The target was an HNH nuclease domain-containing protein, possibly represented here by a single domain. The site lay mainly on helices and included some loop residues. The binder was a 113-residue nanobody (VHH), with residues numbered sequentially rather than by an antibody scheme.

Target sequence: MKYAKPKRINQVSKKRQEDNEIYKVIRQEFLSKEYNQKCFIEQCNKQATTIEHTRGRVGYADDWARENGITLFLDVRFWKPCCLEHNLELERNPELSKQYQLSRIHGGKKE

Starting binder sequence: EVQLVESGGGVVQPGGSLRLSCVASRITISTNAMAWYRQTPGNQRDWLATINSRGTAKYADSVKGRFTVSRDNAKNTVYLQMNSLRPEDTALYYCRDFDYNYWGQGTLVTVSS

Predicted starting complex, target first:
């Protein structure tokens, strides 16, 4: 049995590093838009300071996204402007999460 | 109808340069983040560069230092300046609008001696 050295983390995460660089640029642009200034949750008037990934962050939304290399993390079709409080509540509250994610499609891993 | 139209592709020798253009019609892209991708047959499109409305740009490691993305908002156009081209840069090049999630139809770049 041979013992191999662990691989460097950068080799495993190169695709993720690229997606993070893209995210940094387009996140700022998304939240700067006049129509993205308020939290998307009904009756919430708080400033949007985060992005809710309404289909999750892992995988691909559909065959089109997979063919074009657009991970769900960067698929802006499913981004919504969100205040910090609701962004955290959506992680904890399945009923509220289901209400806003009922139109989830494949790739997001939730229904 | 909304279109993104890439142009400027062609055949070039290794070490050469090309400047690609992406002109948008029926939408204004001056407030949008824009990107360049490329694709070879049988593979997913590879990200190359992204530029926001203020001109801040990020690049994939494979092209950093050789490619430069820029924009001319008055002409509703985004550019990709490609220098020190290599045979592995041969691909169909696409521009993308992140706000409306549109793609162009691509412009072919062939790098060969």
């Amino acid at each position: 049995m041979k013992y191999a050295k662990p691989k460097r983390i950068n080799q495993v995460s190169k695709k993720r590093q690229e997606d993070n660089e893209i995210y940094k640029v387009i996140r700022q642009e998304f939240l700067s838009k006049e129509y993205n200034q308020k939290c998307f949750i009904e009756q919430c008037n708080k400033q949007a300071t985060t992005i809710e990934h309404t289909r999750g962050r892992v995988g691909y939304a559909d065959d089109w996204a997979r063919e074009n290399g657009i991970t769900l993390f960067l698929d802006v079709r499913f981004w919504k402007p969100c205040c910090l409080e609701h962004n955290l509540e959506l992680e904890r509250n399945p009923e509220l999460s289901k209400q806003y994610q009922l139109s989830r499609i494949h790739g997001g891993k939730k229904e | 109808e909304v279109q993104l139209v890439e142009s400027g592709g062609g055949v070039v020798q290794p070490g050469g340069s090309l400047r690609l253009s992406c002109v948008a019609s029926r939408i204004t892209i001056s407030t949008n983040a824009m990107a360049w991708y490329r694709q070879t047959p049988g593979n997913q499109r590879d990200w190359l560069a992204t530029i926001n409305s203020r001109g801040t740009a990020k690049y994939a490691d494979s092209v950093k230092g050789r490619f430069t993305v820029s924009r001319d908002n008055a002409k509703n156009t985004v550019y990709l300046q490609m220098n020190s081209l290599r045979p592995e840069d041969t691909a169909l090049y696409y521009c993308r609008d992140f706000d409306y999630n549109y793609w162009g139809q691509g412009t072919l770049v062939t790098v060969s001696s």

One helical stretch of the target presented nonpolar I22, V25 and I26 among polar E18, E21, K24, Q28 and E29, followed by K33 and Y35 in a loop. W64, R66, N68, I70 and V76 made up the rest of the site. All structures and binding effects described here were computational predictions, and none was measured. Each mutant was built on and compared with the best design so far, termed the baseline.

## Mutant 1: S53->F

The binder was changed by S53->F, and the predicted consequence was impaired binding. In CDR2, S53 had hydrogen-bonded to target E29 through both backbone and side chain, whereas phenylalanine only rested against it. Binder N32 and A33 gained backbone hydrogen bonds to E29, but binder D99 came close to that like charge. Losing the serine's bonds probably outweighed the gains, and S53 was retained.

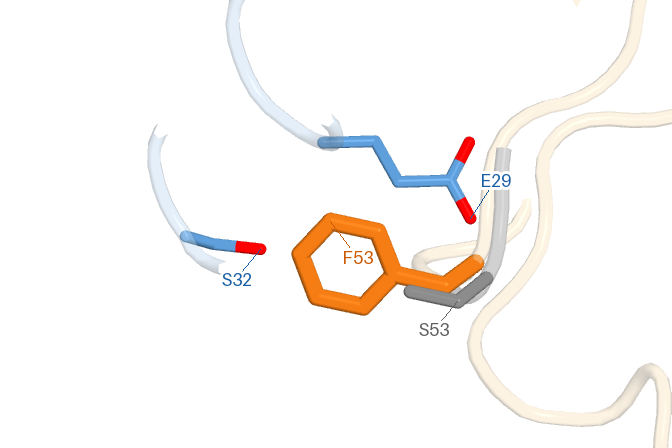
S53->F is shown near target E29 and S32, with the old side chain in gray, the new one in orange and target residues in blue. The close-ups each come from a single predicted structure, whose polar contacts are dashed; only those that persist from model to model count as bonds in the text.

## Mutant 2: N101->D

The binder bearing N101->D was predicted to bind about as well as the baseline. This CDR3 residue lay against target W64 in both forms, consistent with their similar shapes. The new negative charge sat near target D75, with no evident net cost. The substitution was not carried forward.

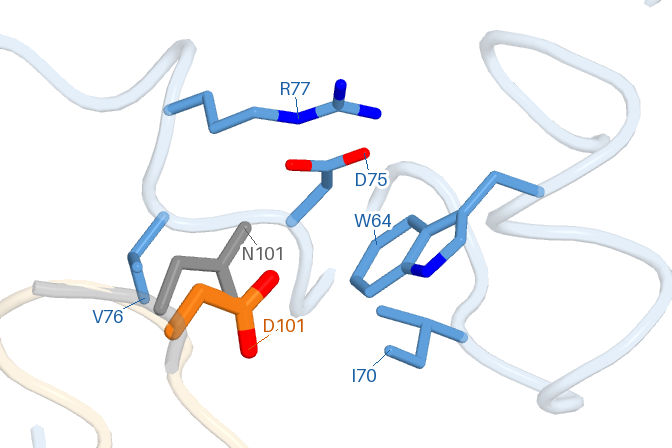
N101->D is shown with target W64, I70, D75, V76 and R77.

## Mutant 3: I51->V

With I51->V, predicted binding was probably indistinguishable from the baseline. Both side chains at this CDR2 position only grazed target V25, so shortening the residue by one carbon presumably removed little from the interface. I51 was kept.

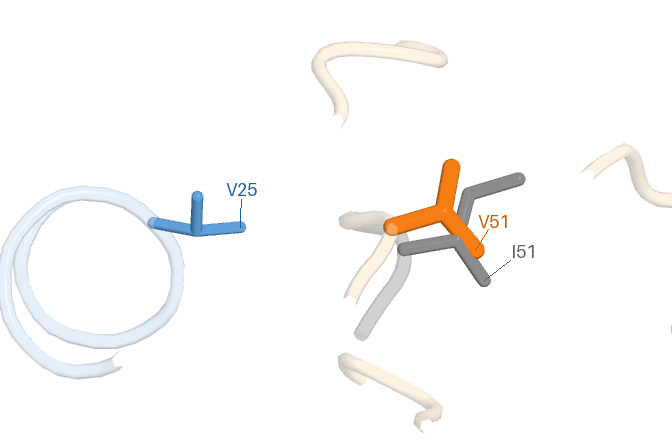
I51->V is shown beside target V25.

## Mutant 4: N52->Y

N52->Y amounted to a large downgrade in predicted binding. N52, in CDR2, had sat against target V25, and the mutant could not be placed on the target with confidence. The ring may have been too large for a position so close to the helix. The baseline was unchanged.

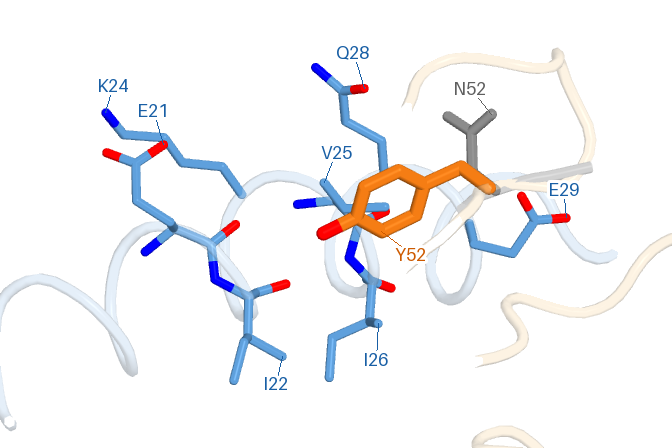
N52->Y is overlaid on the earlier design's pose, with target E21, I22, K24, V25, I26, Q28 and E29.

## Mutant 5: S53->Y

The substitution S53->Y led to an impairment of modelled binding. Like phenylalanine, tyrosine leaned on target E29 without reproducing the serine's hydrogen bonds. Binder N32 and A33 again gained backbone bonds to E29, while binder T31 lost its side-chain bond to target K33. A hydroxyl at the end of a ring apparently could not replace one close to the backbone, and S53 stayed.

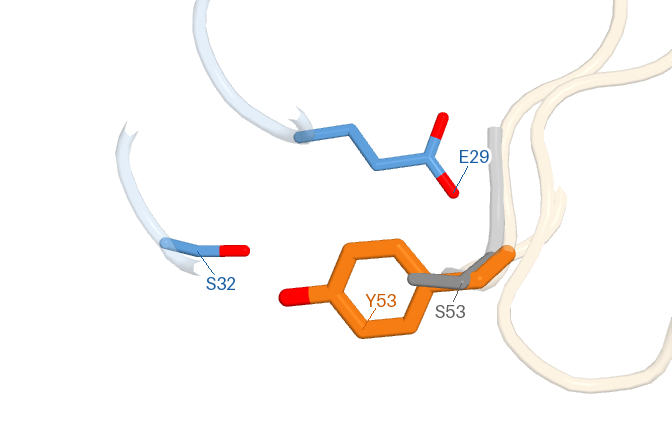
S53->Y is shown with target E29 and S32.

## Mutant 6: N52->R

The binder carrying N52->R was expected to bind far less well than the baseline. The asparagine's contact with target V25 gave way to a complex with no reliable orientation. Arginine and tyrosine differ in chemistry but are both large, which pointed to limited room at this position. N52 was retained.

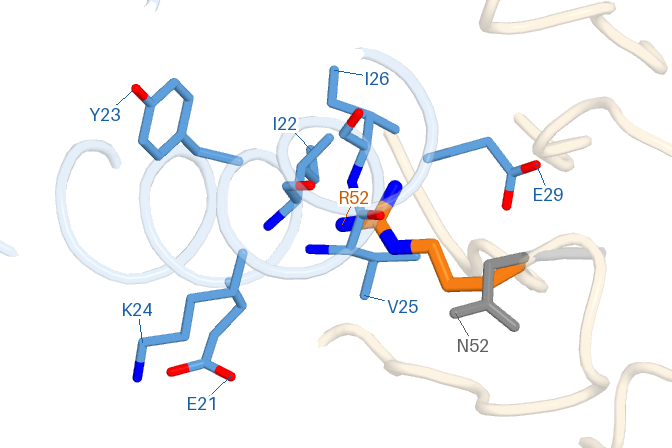
N52->R is overlaid on the earlier design's pose, with target E21, I22, Y23, K24, V25, I26 and E29.

## Mutant 7: N32->L

For N32->L, the prediction was tighter binding than the baseline. In CDR1, N32 had hydrogen-bonded to target K33, whereas leucine only brushed E29 and K33. Binder T31 also lost its side-chain bond to K33. These contacts did not explain the gain, although leucine may have helped to settle the loop. This mutant became the baseline.

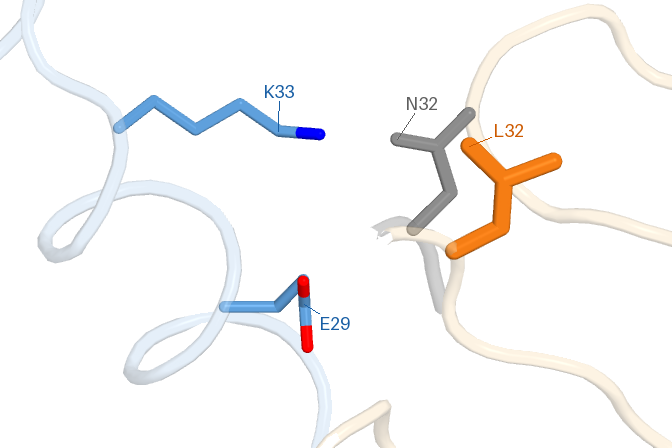
N32->L is shown with target E29 and K33.

## Mutant 8: S53->N

S53->N represented a large downgrade in computed binding. The hydrogen bonds to target E29 disappeared, asparagine found no stable partner, and the binder shifted on the target. Together with the aromatic mutants, this suggested that the position needed serine's small size and precise hydroxyl placement, and that polarity alone was insufficient. The substitution was discarded.

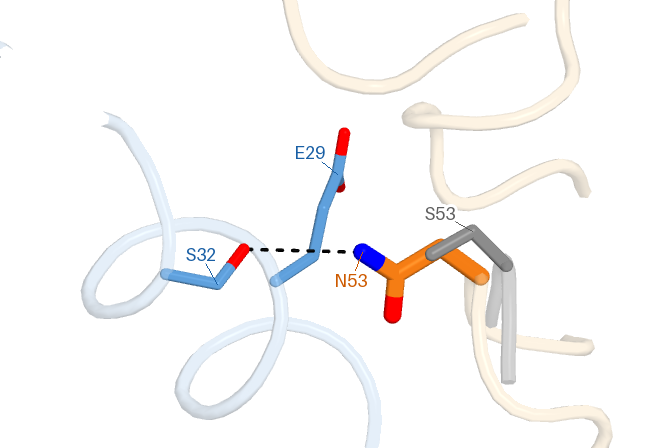
S53->N is shown with target E29 and S32.

## Mutant 9: T50->Y

The binder was altered by T50->Y, and a severe impairment of binding was predicted. T50, in CDR2, had rested on target V25, and no dependable binding arrangement emerged with tyrosine. A short, branched side chain probably fitted against the valine where a ring could not. T50 was kept.

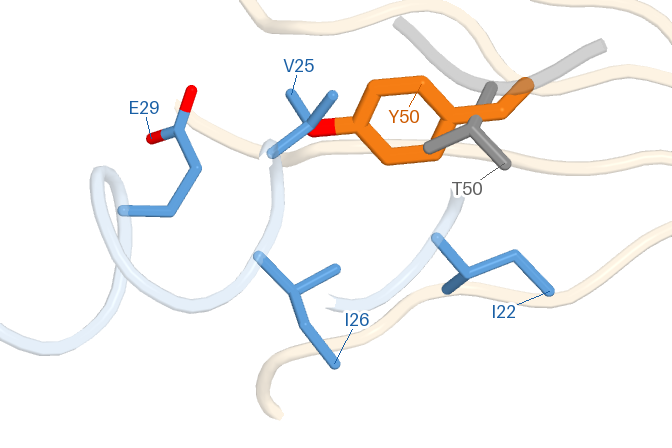
T50->Y is shown with target I22, V25, I26 and E29.

## Mutant 10: F98->Y

The binder bearing F98->Y was predicted to hold the target better than the baseline. Both rings at this CDR3 position lay against target I22 and I26, preserving the hydrophobic contact. The added hydroxyl made no identified bond to the target, so the source of the gain was unclear. The substitution joined N32->L in the baseline.

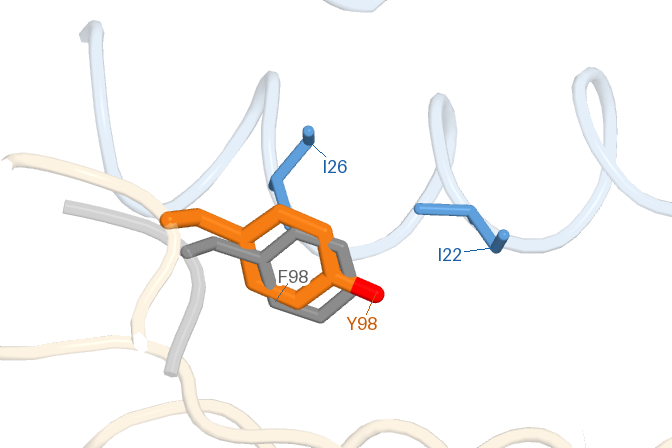
F98->Y is shown against target I22 and I26.

## Mutant 11: A33->R

With A33->R, modelled binding was far looser than the baseline. A33, in CDR1, had fitted against target E29, and the mutant's placement was uncertain. Arginine can pair with glutamate, but a space occupied by a methyl group probably could not hold so long a side chain. A33 remained.

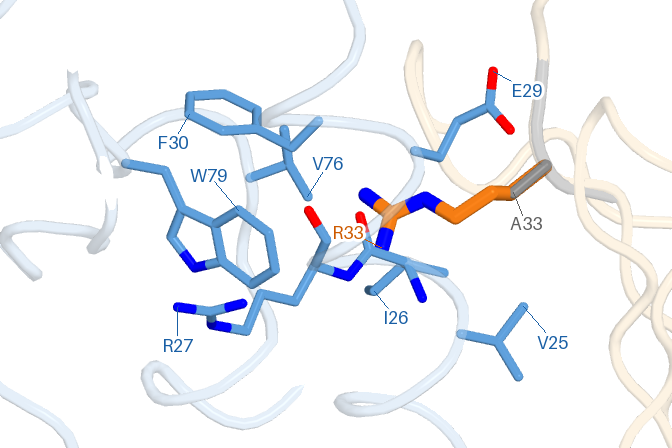
A33->R is overlaid on the earlier design's pose, with target V25, I26, R27, E29, F30, V76 and W79.

## Mutant 12: L32->Y

L32->Y was a large downgrade to predicted binding. Tyrosine, like leucine, made only glancing contact with target E29 and K33, so the contacts did not account for the loss. The larger ring may have been poorly accommodated within CDR1. Leucine was retained.

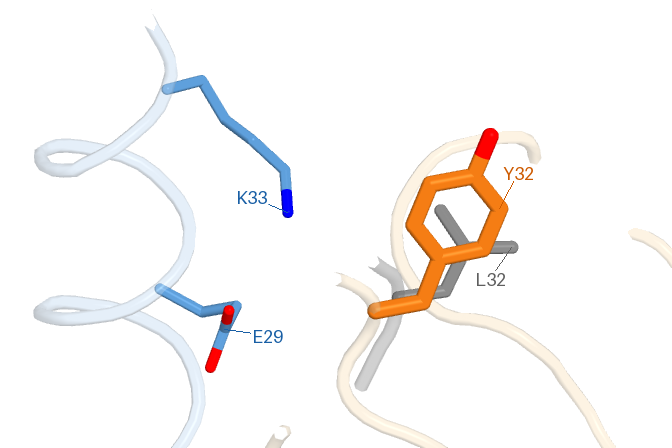
L32->Y is shown with target E29 and K33.

## Mutant 13: D99->Y

The change D99->Y was followed by a severe impairment of computed binding. D99, in CDR3, had formed a salt bridge with target K33, and the mutant yielded no trustworthy model of the complex. Tyrosine both removed the complementary charge and added bulk, either of which could have been responsible. The baseline kept D99.

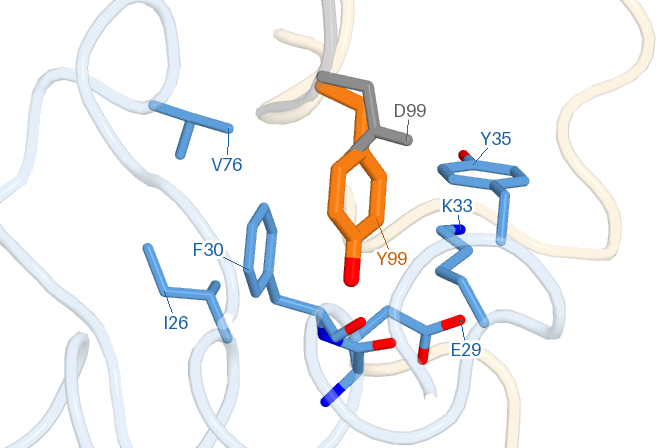
D99->Y is overlaid on the earlier design's pose, with target I26, E29, F30, K33, Y35 and V76.

## Mutant 14: A57->F

The binder carrying A57->F was expected to bind better than the baseline. A57, in CDR2, had made no consistent target contact, and phenylalanine touched V25 only lightly. Nearby, binder N52 gained a hydrogen bond to the V25 backbone and contact with target E29, and binder T56 bonded to target Q28. Framework Q44 lost its bond to the backbone of target R66. The benefit was probably indirect, with the ring helping to seat CDR2 along the helix, and the substitution was carried forward.

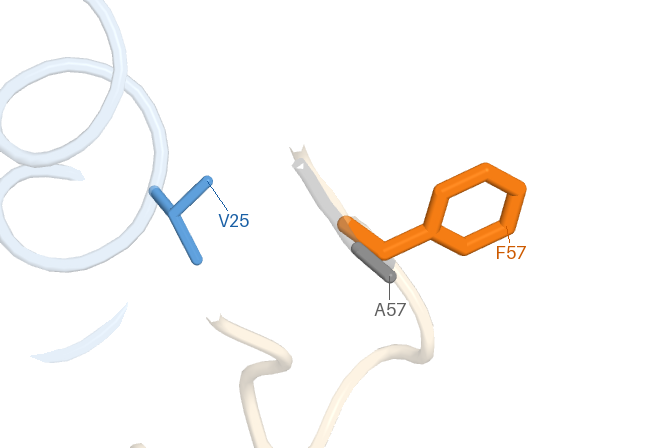
A57->F is shown beside target V25.

## Mutant 15: R54->K

For R54->K, predicted binding was essentially the same as the baseline. Both residues at this CDR2 position lay alongside target Q28, and two long, positively charged side chains appeared interchangeable there. R54 was kept.

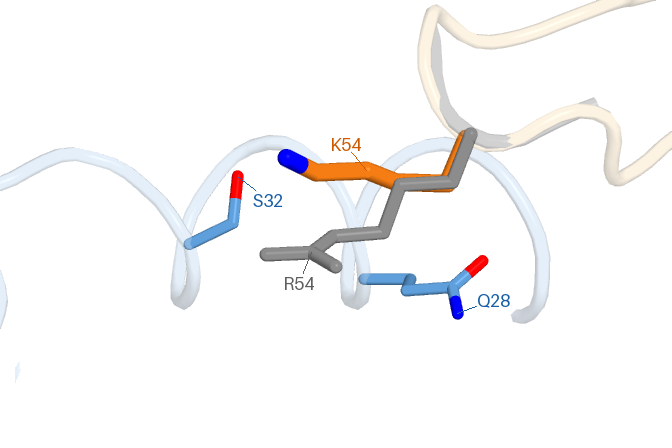
R54->K is shown with target Q28 and S32.

## Mutant 16: L32->G

L32->G amounted to a downgrade in modelled binding. The marginal contacts with target E29 and K33 persisted, while binder Q44 regained its bond to the target R66 backbone and binder R96 met target I70. These changes did not explain the loss, but glycine may have left CDR1 too flexible. Leucine, which had compared favorably with asparagine, tyrosine and glycine, was retained.

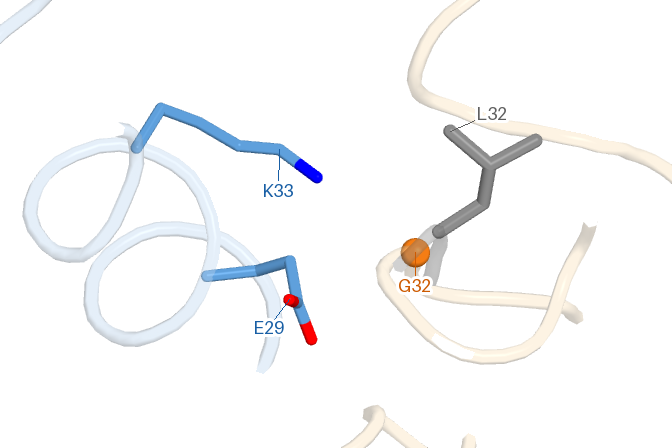
L32->G is shown with target E29 and K33.

## Final design and site requirements

The best design carried N32->L/A57->F/F98->Y. It was predicted to bind far better than the starting nanobody, and its interface was modelled with confidence.

Final binder sequence: EVQLVESGGGVVQPGGSLRLSCVASRITISTLAMAWYRQTPGNQRDWLATINSRGTFKYADSVKGRFTVSRDNAKNTVYLQMNSLRPEDTALYYCRDYDYNYWGQGTLVTVSS

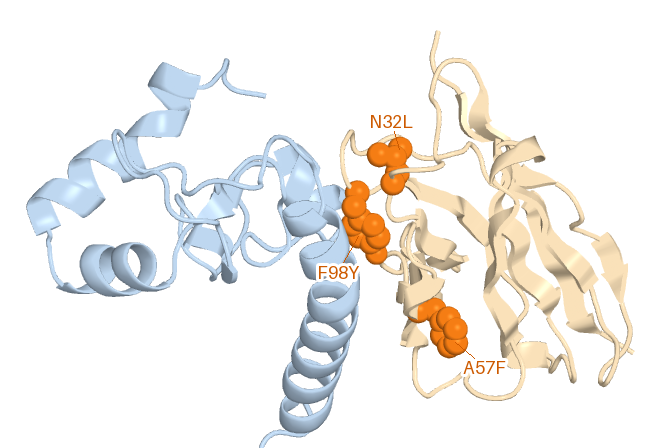
The whole final complex is shown with the target in pale blue, the binder in pale orange and the side chains that differ from the start as orange spheres.

The predictions favored a binder that covered the nonpolar face of the target helix and paired with the polar residues around it. Aromatic Y98 lay over target I22 and I26, and framework W47 met E18, E21 and I22. Compact side chains suited the close approaches, with binder T50 and N52 against V25 and A33 against I26 and E29. Hydrogen bonds tied binder S53 to E29, N52 and T56 to Q28, and the T31 backbone to K33. Salt bridges joined binder D99 to K33 and K58 to E21. The roles of T31, W47, T56 and K58 were inferred from contacts alone.

At the margins, the predictions favored a medium-sized aliphatic residue at binder position 32 and an aromatic one at 57, although neither touched the target much. Conservative substitutions at 51, 54 and 101 were tolerated without benefit. The predictions argued against bulky side chains at 33, 50 and 52, tyrosine or glycine at 32, and giving up either the small hydroxyl at 53 or the acid at 99.